Target, an LTXXQ motif family protein from Telmatospirillum: MSIRKTFLLTAFPLLWATMACAQGVPPSPPPAGQPPAPTSEMRHSEEDPVARHKNFCDEHHAHEIARLAYLEAKLDLTEKQRAAWNKWRQVQIDNAGKEQADCLSNVPTRETKPTALEREAQMEKGLAVKLQNLQSSRPALEALYEVLTPAQRTVFDRPPHGDHFAPPHGVPFGQPGPLPPQP

Starting design, a 69-residue minibinder: GLDFDEVRDELDDENRRDFDEAYFMFSLRFGDSPFSDDEIKYGFADYLEYNFGKEASDAFLAAAERVAR

Predicted structure:
């Protein structure tokens, strides 16, 4: 079943656009396949789960920034397009910072498992951040998209690469009614 | 690599439910980034353990090992 993958990874070109930002971090794209920083990030299955979570938050943020620099290079922008690009890029940087802060605020504690109510609240909070970021970026995204050429739009429309998360077999996510997740 | 569809198929019904919820939330946050197979495997296992307990995490890791072979 690939519905979650399509819904989360491929059906949201805007999600690709909004997930590629960071606050206060210089845009410095790492090359693909760059090894992680030494020490705790090179450890294996014995790594501290809190440190691993922080690393996921920080690395995801770094990847979002790298995608902006990569996309800028691929678009080969003209001077007329530069103002719209800069505004959209800055919104993306700001939004990535908000997502990073939310990610870091959810560092797991090991004392007790969250209840179903707590998991629902965490899910709602994460979705709300995503929604707010899409909404805040939309005017700049529309302005940028209007000044891009058809060839540039083809580059811009390409979804991000994150190959590990295909929707699993089973129940399509977002199916109406009381059906539980199915195998 | 790490094939989540195959891993899911190796899980029993109870662990598969936990897997499905975890998969949605983890992919929502990190799905667009090019993490390595090991990074994803151990990060996802941590997420399962924190939210659903050690049995869910251990079942995922065991299934991932079987699928990798």
């Amino acid at each position: 079943m690939s519905i979650r993958k399509t819904f989360l990874l491929t059906a949201f070109p805007l999600l690709w656009a909004t997930m590629a930002c960071a606050q206060g971090v210089p845009p410095s794209p790492p090359p693909a396949g760059q090894p992680p920083a030494p020490t705790s990030e090179m450890r294996h299955s014995e790594e501290d789960p809190v440190a691993r979570h922080k690393n996921f938050c920080d690395e995801h943020h770094a990847h979002e920034i790298a995608r902006l620099a990569y996309l800028e290079a691929k678009l080969d922008l003209t001077e007329k397009q530069r103002a719209a690009w800069n505004k959209w890029r800055q919104v993306q940087i700001d939004n990535a910072g908000k997502e990073q802060a939310d990610c870091l605020s959810n560092v797991p504690t090991r004392e007790t498992k969250p209840t179903a109510l707590e998991r629902e609240a965490q899910m709602e909070k994460g979705l709300a951040v995503k929604l707010q970021n899409l909404q805040s970026s939309r005017p700049a995204l529309e302005a940028l998209y209007e000044v891009l050429t058809p060839a540039q739009r083809t580059v811009f429309d390409r979804p991000p690469h994150g190959d590990h998360f295909a929707p699993p077999h089973g129940v399509p996510f977002g199916q109406p009614g009381p059906l539980p997740p199915q195998p | 690599g790490l094939d989540f569809d195959e891993v899911r198929d190796e899980l029993d019904d109870e662990n598969r439910r936990d897997f499905d919820e975890a998969y949605f939330m983890f992919s929502l946050r990190f799905g667009d980034s090019p993490f390595s197979d090991d990074e994803i495997k151990y990060g996802f296992a941590d997420y399962l353990e924190y939210n659903f307990g050690k049995e869910a995490s251990d079942a995922f890791l065991a299934a991932a090992e079987r699928v990798a072979r």

The site includes the target's helical residues Arg52, Phe56, His60, Asp102, Arg119 and Met123, and loops around Pro108 and Phe165. None of these binders has been made or tested; all structures and binding effects are predictions. Each trial edits the working design, the best so far. Edited residues are the binder's, and those they touch are the target's.

Q: Ile40, in the third helix, rests against His164 and Phe165. What comes of changing isoleucine 40 to leucine?

A: Predicted affinity is about the same, so the working design stays. Leu40 only grazes Phe56, and the binder's Asp37 loses its hydrogen bond to His164. These contacts seem to have some leeway.

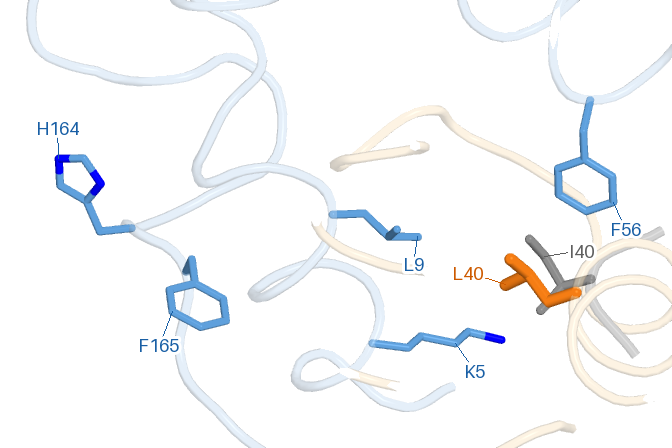
Isoleucine 40 to leucine near the target's Phe56, His164 and Phe165, with the old side chain gray, the new orange and target residues blue. Dashes in these pictures mark polar contacts in a single prediction; the description keeps to bonds found in a majority of the models.

Q: Asp9 has no lasting contact. In the second helix, Glu21 forms a salt bridge with Arg119 and touches Met123, while Phe24 meets Met123, Leu127 and Phe173. What about aspartate 9 to tyrosine, glutamate 21 to alanine and phenylalanine 24 to leucine?

A: The result is a poorer predicted binder and is dropped. Tyr9 and Ala21 make no lasting contact, and Leu24 keeps only Met123. Lost charge pairing and reduced hydrophobic cover may both contribute.

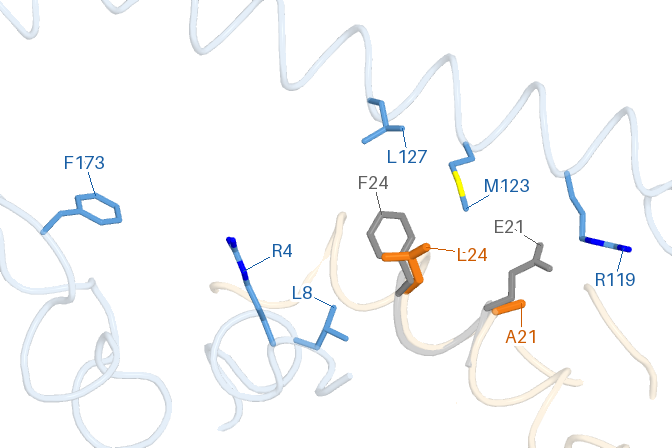
Glutamate 21 to alanine and phenylalanine 24 to leucine, with the target's Arg119, Met123 and Leu127.

Q: At the second helix's end, Leu28 contacts Leu127 and Lys130, Arg29 pairs with Asp102, and Phe30 lies against Phe56, His60 and Cys103. How does the design fare with leucine 28 to glutamate, arginine 29 to leucine and phenylalanine 30 to leucine?

A: It is expected to be a far weaker binder and is discarded. The binder cannot be placed reliably, so new contacts are unknown. Removing hydrophobic, charged and aromatic partners together plausibly undermines this patch.

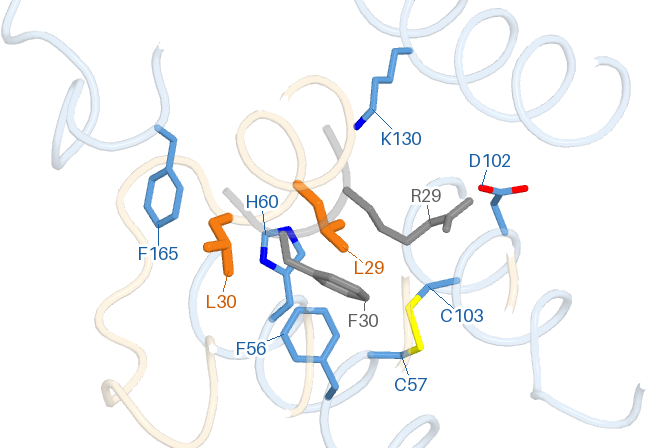
Arginine 29 and phenylalanine 30 to leucine, with the target's Phe56, His60 and Asp102.

Q: Tyr23, in the second helix, touches Arg4, Phe165 and Pro168 and hydrogen bonds to the backbone of Phe165 and Ala166. What follows from tyrosine 23 to lysine, with aspartate 9 to alanine and isoleucine 40 to asparagine?

A: These edits are expected to reduce affinity greatly and are not kept. Lys23 retains only Phe165, while Ala9 and Asn40 have no lasting partners. Polar asparagine may suit Ile40's hydrophobic setting badly, but no edit is isolated.

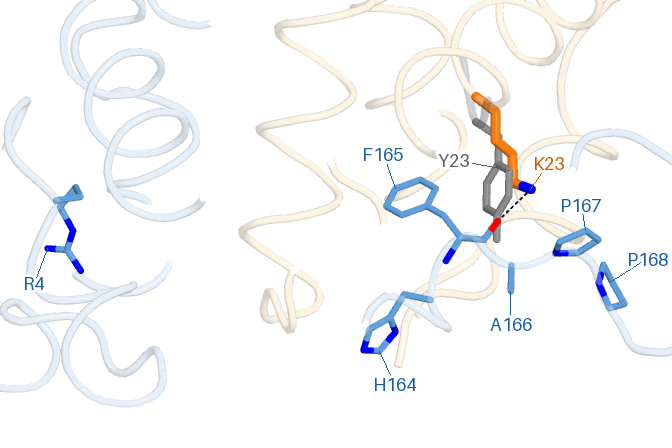
Tyrosine 23 to lysine, with the target's Phe165, Ala166 and Pro168.

Q: Pro34, in a loop, touches His63, and Gly43, in the third helix, brushes Arg52 and Phe56. What about proline 34 to asparagine, isoleucine 40 to proline and glycine 43 to glutamate?

A: This much poorer predicted binder is set aside. No dependable placement emerges. Proline could disrupt the helix, and glutamate could crowd glycine's space.

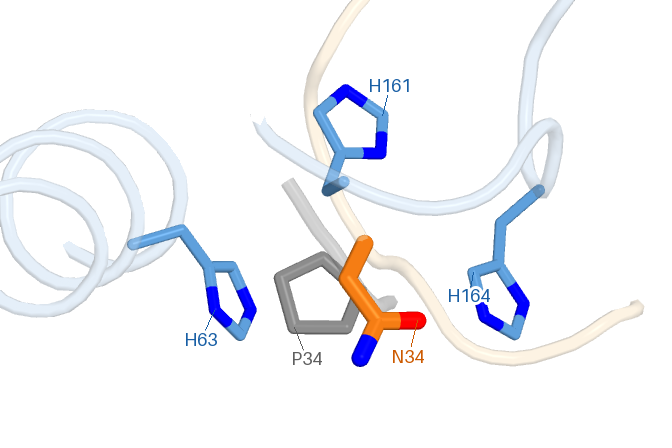
Proline 34 to asparagine, with the target's His63, His161 and His164.

Q: Phe35, in the same loop, sits against Phe56, Glu59 and His60, with a backbone hydrogen bond to His164. What does phenylalanine 35 to tryptophan do?

A: It is expected to reduce affinity and is left behind. Trp35 keeps those partners, but the binder moves, breaking the salt bridge from its Glu21 to Arg119. The larger ring may fit only by displacing the binder.

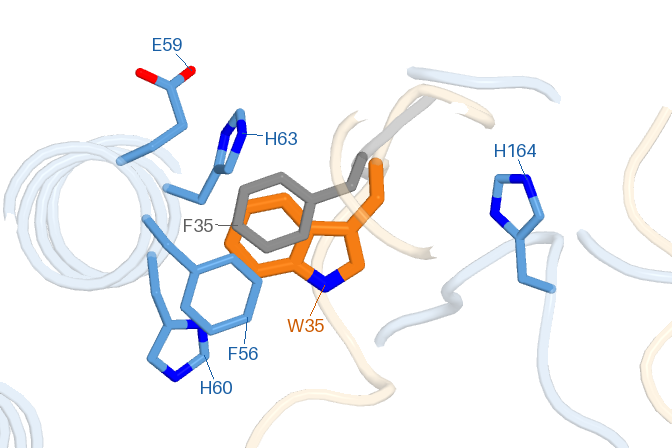
Phenylalanine 35 to tryptophan, with the target's Phe56, Glu59 and His60.

Q: Phe30's ring meets Phe56, His60 and Cys103. What happens with phenylalanine 30 to threonine?

A: A weaker binder is expected, so Phe30 stays. Thr30 touches Phe56 and Phe165 and bonds to His60 through its backbone, but loses Cys103. The binder's Arg29 also parts from Asp102. A large ring probably fills this space better and steadies its neighbour.

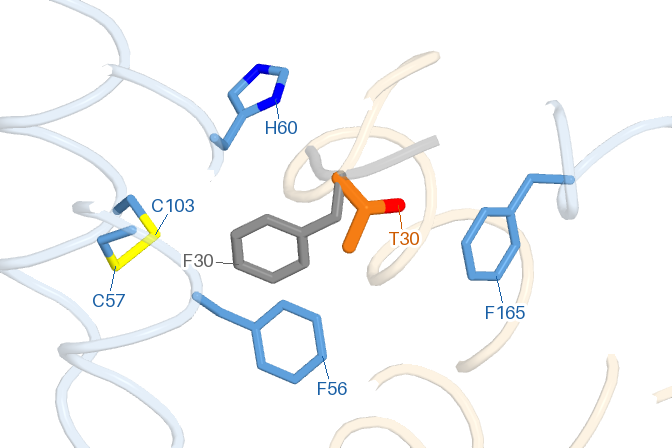
Phenylalanine 30 to threonine, with the target's Phe56, His60 and Cys103.

Q: Asp32, in the loop, touches Pro160 and makes a backbone hydrogen bond to Arg67. What about aspartate 32 to glycine?

A: The edit is expected to enhance affinity and enters the working design. Gly32 has only glancing contact with Asp163, so its contacts do not explain the gain. Glycine may ease the turn or remove repulsion from Asp163.

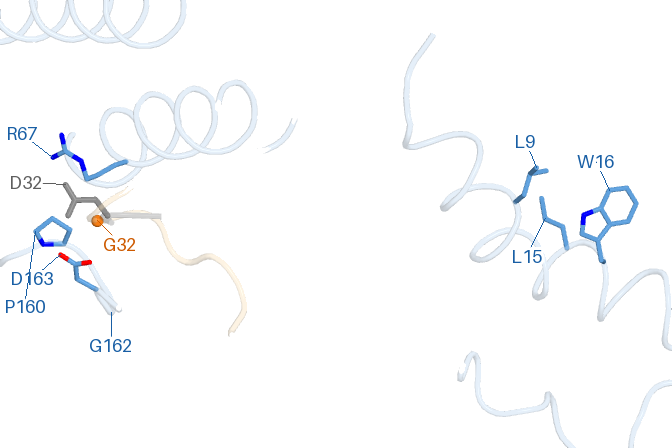
Aspartate 32 to glycine, with the target's Arg67, Pro160 and Asp163.

Q: Phe35 still lies against Phe56, Glu59 and His60. How does phenylalanine 35 to isoleucine compare?

A: It gives a far poorer predicted binder and is dropped. Ile35 touches Phe56, His60 and His63 and gains a backbone bond to His164, but loses Glu59, while the binder's Leu28 leaves Lys130. Taken with tryptophan, this suggests that both size and a flat ring matter.

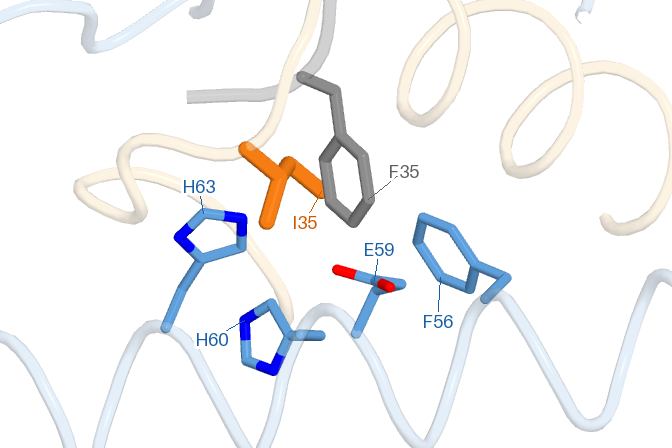
Phenylalanine 35 to isoleucine, with the target's Phe56, Glu59, His60 and His63.

Q: Asp5, in the first helix, contacts His169. What is the effect of aspartate 5 to leucine?

A: Expected affinity hardly changes, and Asp5 stays. Leu5 finds no lasting partner, suggesting that the His169 contact contributes little.

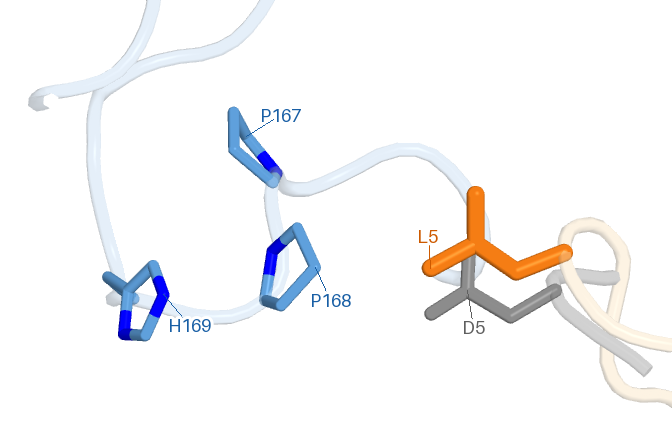
Aspartate 5 to leucine, with the target's Pro167, Pro168 and His169.

Q: Phe26, in the second helix, touches Phe56 and Phe165. In the third, Glu39 grazes Phe56, while Asp46 touches Pro49 and pairs with Arg52. What comes of phenylalanine 26 to leucine, glutamate 39 to aspartate and aspartate 46 to serine?

A: The variant is expected to be a weaker binder and is not adopted. Leu26 keeps both partners, Asp39 hydrogen bonds to Asn55 but nears negative Glu59, and Ser46 bonds to His53. Salt bridges to Arg52 and Arg119 disappear, and the new bonds may not compensate.

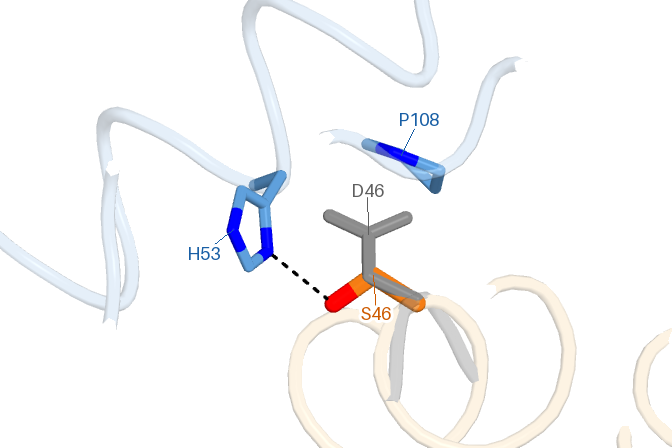
Aspartate 46 to serine, with the old binder overlaid on the new pose, beside the target's His53 and Pro108.

Q: Asp5 touches His169, Ser27 in the second helix meets Phe165, and Ala45 in the third has no lasting partner. What about aspartate 5 to isoleucine, serine 27 to tyrosine and alanine 45 to glutamine?

A: Together they are expected to reduce affinity sharply and are discarded. Ile5 skims Pro167 and Pro168, Tyr27 still meets Phe165, and Gln45 stays unpartnered. Tyrosine may be too bulky here, though it is not tried alone.

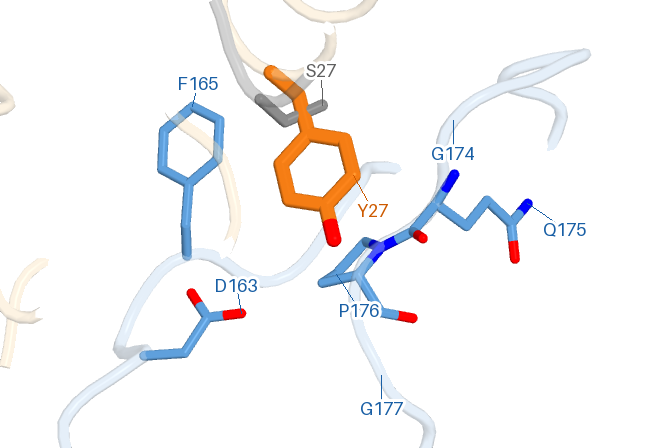
Serine 27 to tyrosine, with the target's Asp163 and Phe165.

Q: Glu49, in the third helix, has no lasting contact. What does glutamate 49 to aspartate do?

A: It leaves an equally good predicted binder, and the working design stands. Asp49 also lacks a partner, so shortening this acid probably matters little.

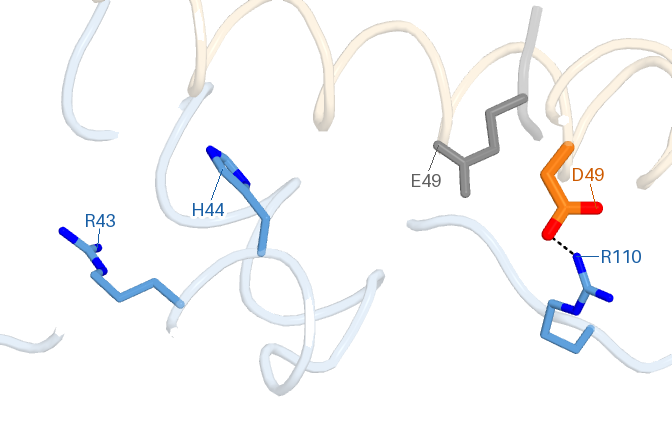
Glutamate 49 to aspartate, with the target's Arg43, His44 and Arg110.

Q: Pro34 touches His63. In the third helix, Asp37 hydrogen bonds to His164, while Phe52 lies against Arg119 and bonds to Lys113 through its backbone. What follows from proline 34 to tyrosine, aspartate 37 to valine and phenylalanine 52 to lysine?

A: A much weaker binder is expected, and the edits are dropped. Tyr34 keeps His63, Val37 loses its partner, and Lys52 brings positive charge beside Arg119, which loses its salt bridge with the binder's Glu21. Repulsion is one plausible cause.

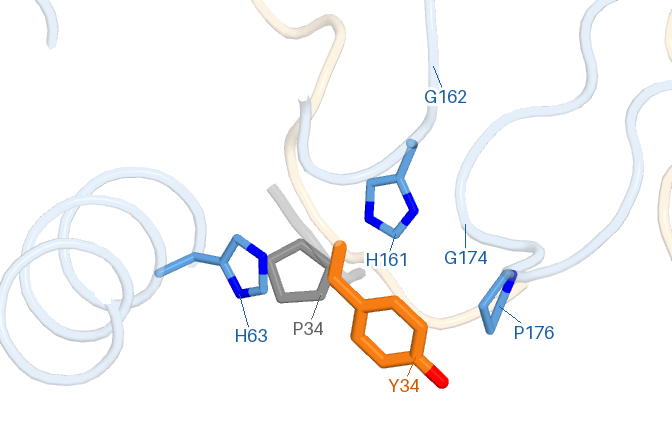
Proline 34 to tyrosine, with the target's His63, His161 and Gly162.

Q: Tyr23 now touches Pro167 and Pro168, Glu49 is unpartnered, and Phe52 meets Lys113 and Arg119. What about tyrosine 23 to lysine, glutamate 49 to glutamine and phenylalanine 52 to methionine?

A: This is a better predicted binder and becomes the working design. Lys23 lies against Phe165, Gln49 touches Pro108 and hydrogen bonds to Arg110's backbone, and Met52 skims the loop around Pro114. The binder's Glu14 gains a salt bridge with Lys113. Closer engagement of this loop may help, though no edit can claim the credit. Lys23 is evidently tolerable here, despite its earlier showing.

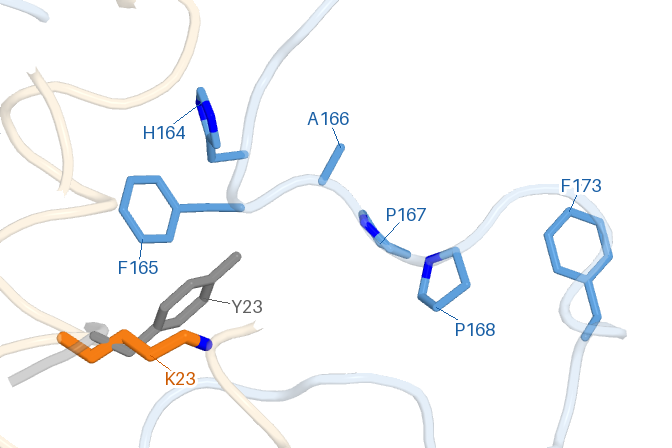
Tyrosine 23 to lysine, with the target's Phe165, Pro167 and Pro168.

Q: Phe4, in the first helix, touches Phe165, Arg29 pairs with Asp102, and Asn51, in the third helix, brushes Arg110, Pro114 and Gln122. What comes of phenylalanine 4 to methionine, arginine 29 to lysine and asparagine 51 to tyrosine?

A: The edits are expected to enhance affinity and are carried forward. Met4 keeps Phe165, Lys29 keeps the salt bridge and adds hydrogen bonds to Asn106 and, through its backbone, His60, and Tyr51 settles against Gln122. Extending contact while preserving charge may explain the gain.

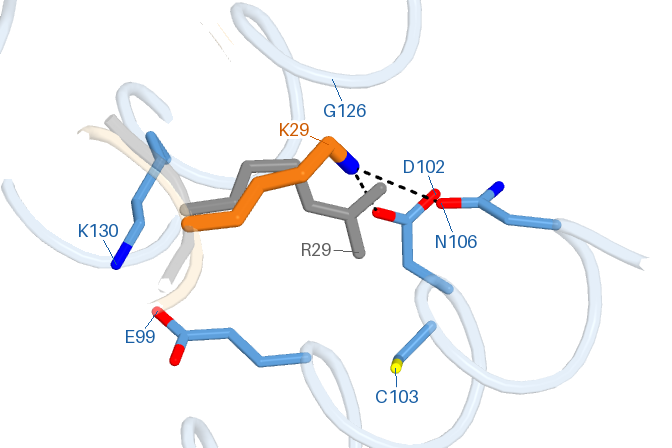
Arginine 29 to lysine, with the target's Asp102, Cys103 and Asn106.

The best design overall, a far better predicted binder than the start, has a confidently modelled interface and this sequence: GLDMDEVRDELDDENRRDFDEAKFMFSLKFGGSPFSDDEIKYGFADYLQYYMGKEASDAFLAAAERVAR

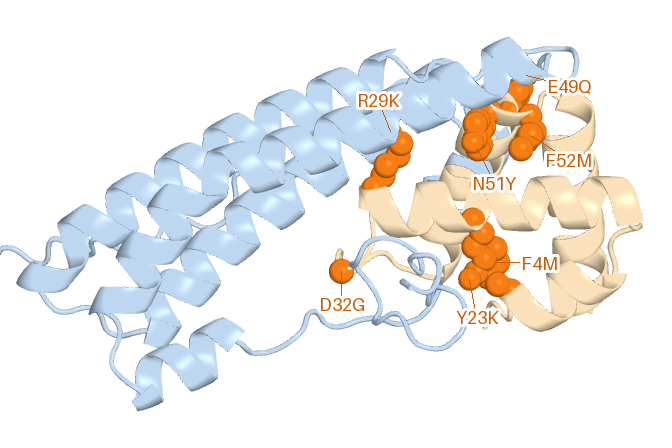
The final complex, with the target pale blue, the binder pale orange and side chains that differ from the start as orange spheres.

The predictions favor phenylalanine at binder positions 30 and 35, against the target's Phe56 and His60, and glycine at binder position 32. Single edits support these choices. Less directly, they favor a positive side chain at binder position 29 for the target's Asp102, and acids at 21 and 46 for its Arg119 and Arg52. The binder's Met4, Lys23, Phe26 and Ile40 gather around the target's Phe165, while its Gln49, Tyr51 and Met52 reach Pro108, Gln122 and Pro114.

The predictions argue against replacing the binder's Phe35 with tryptophan or isoleucine, or its Phe30 with threonine. On the weaker evidence of combined edits, they also discourage bulk at binder position 27, asparagine or proline at 40, and positive charge at 52.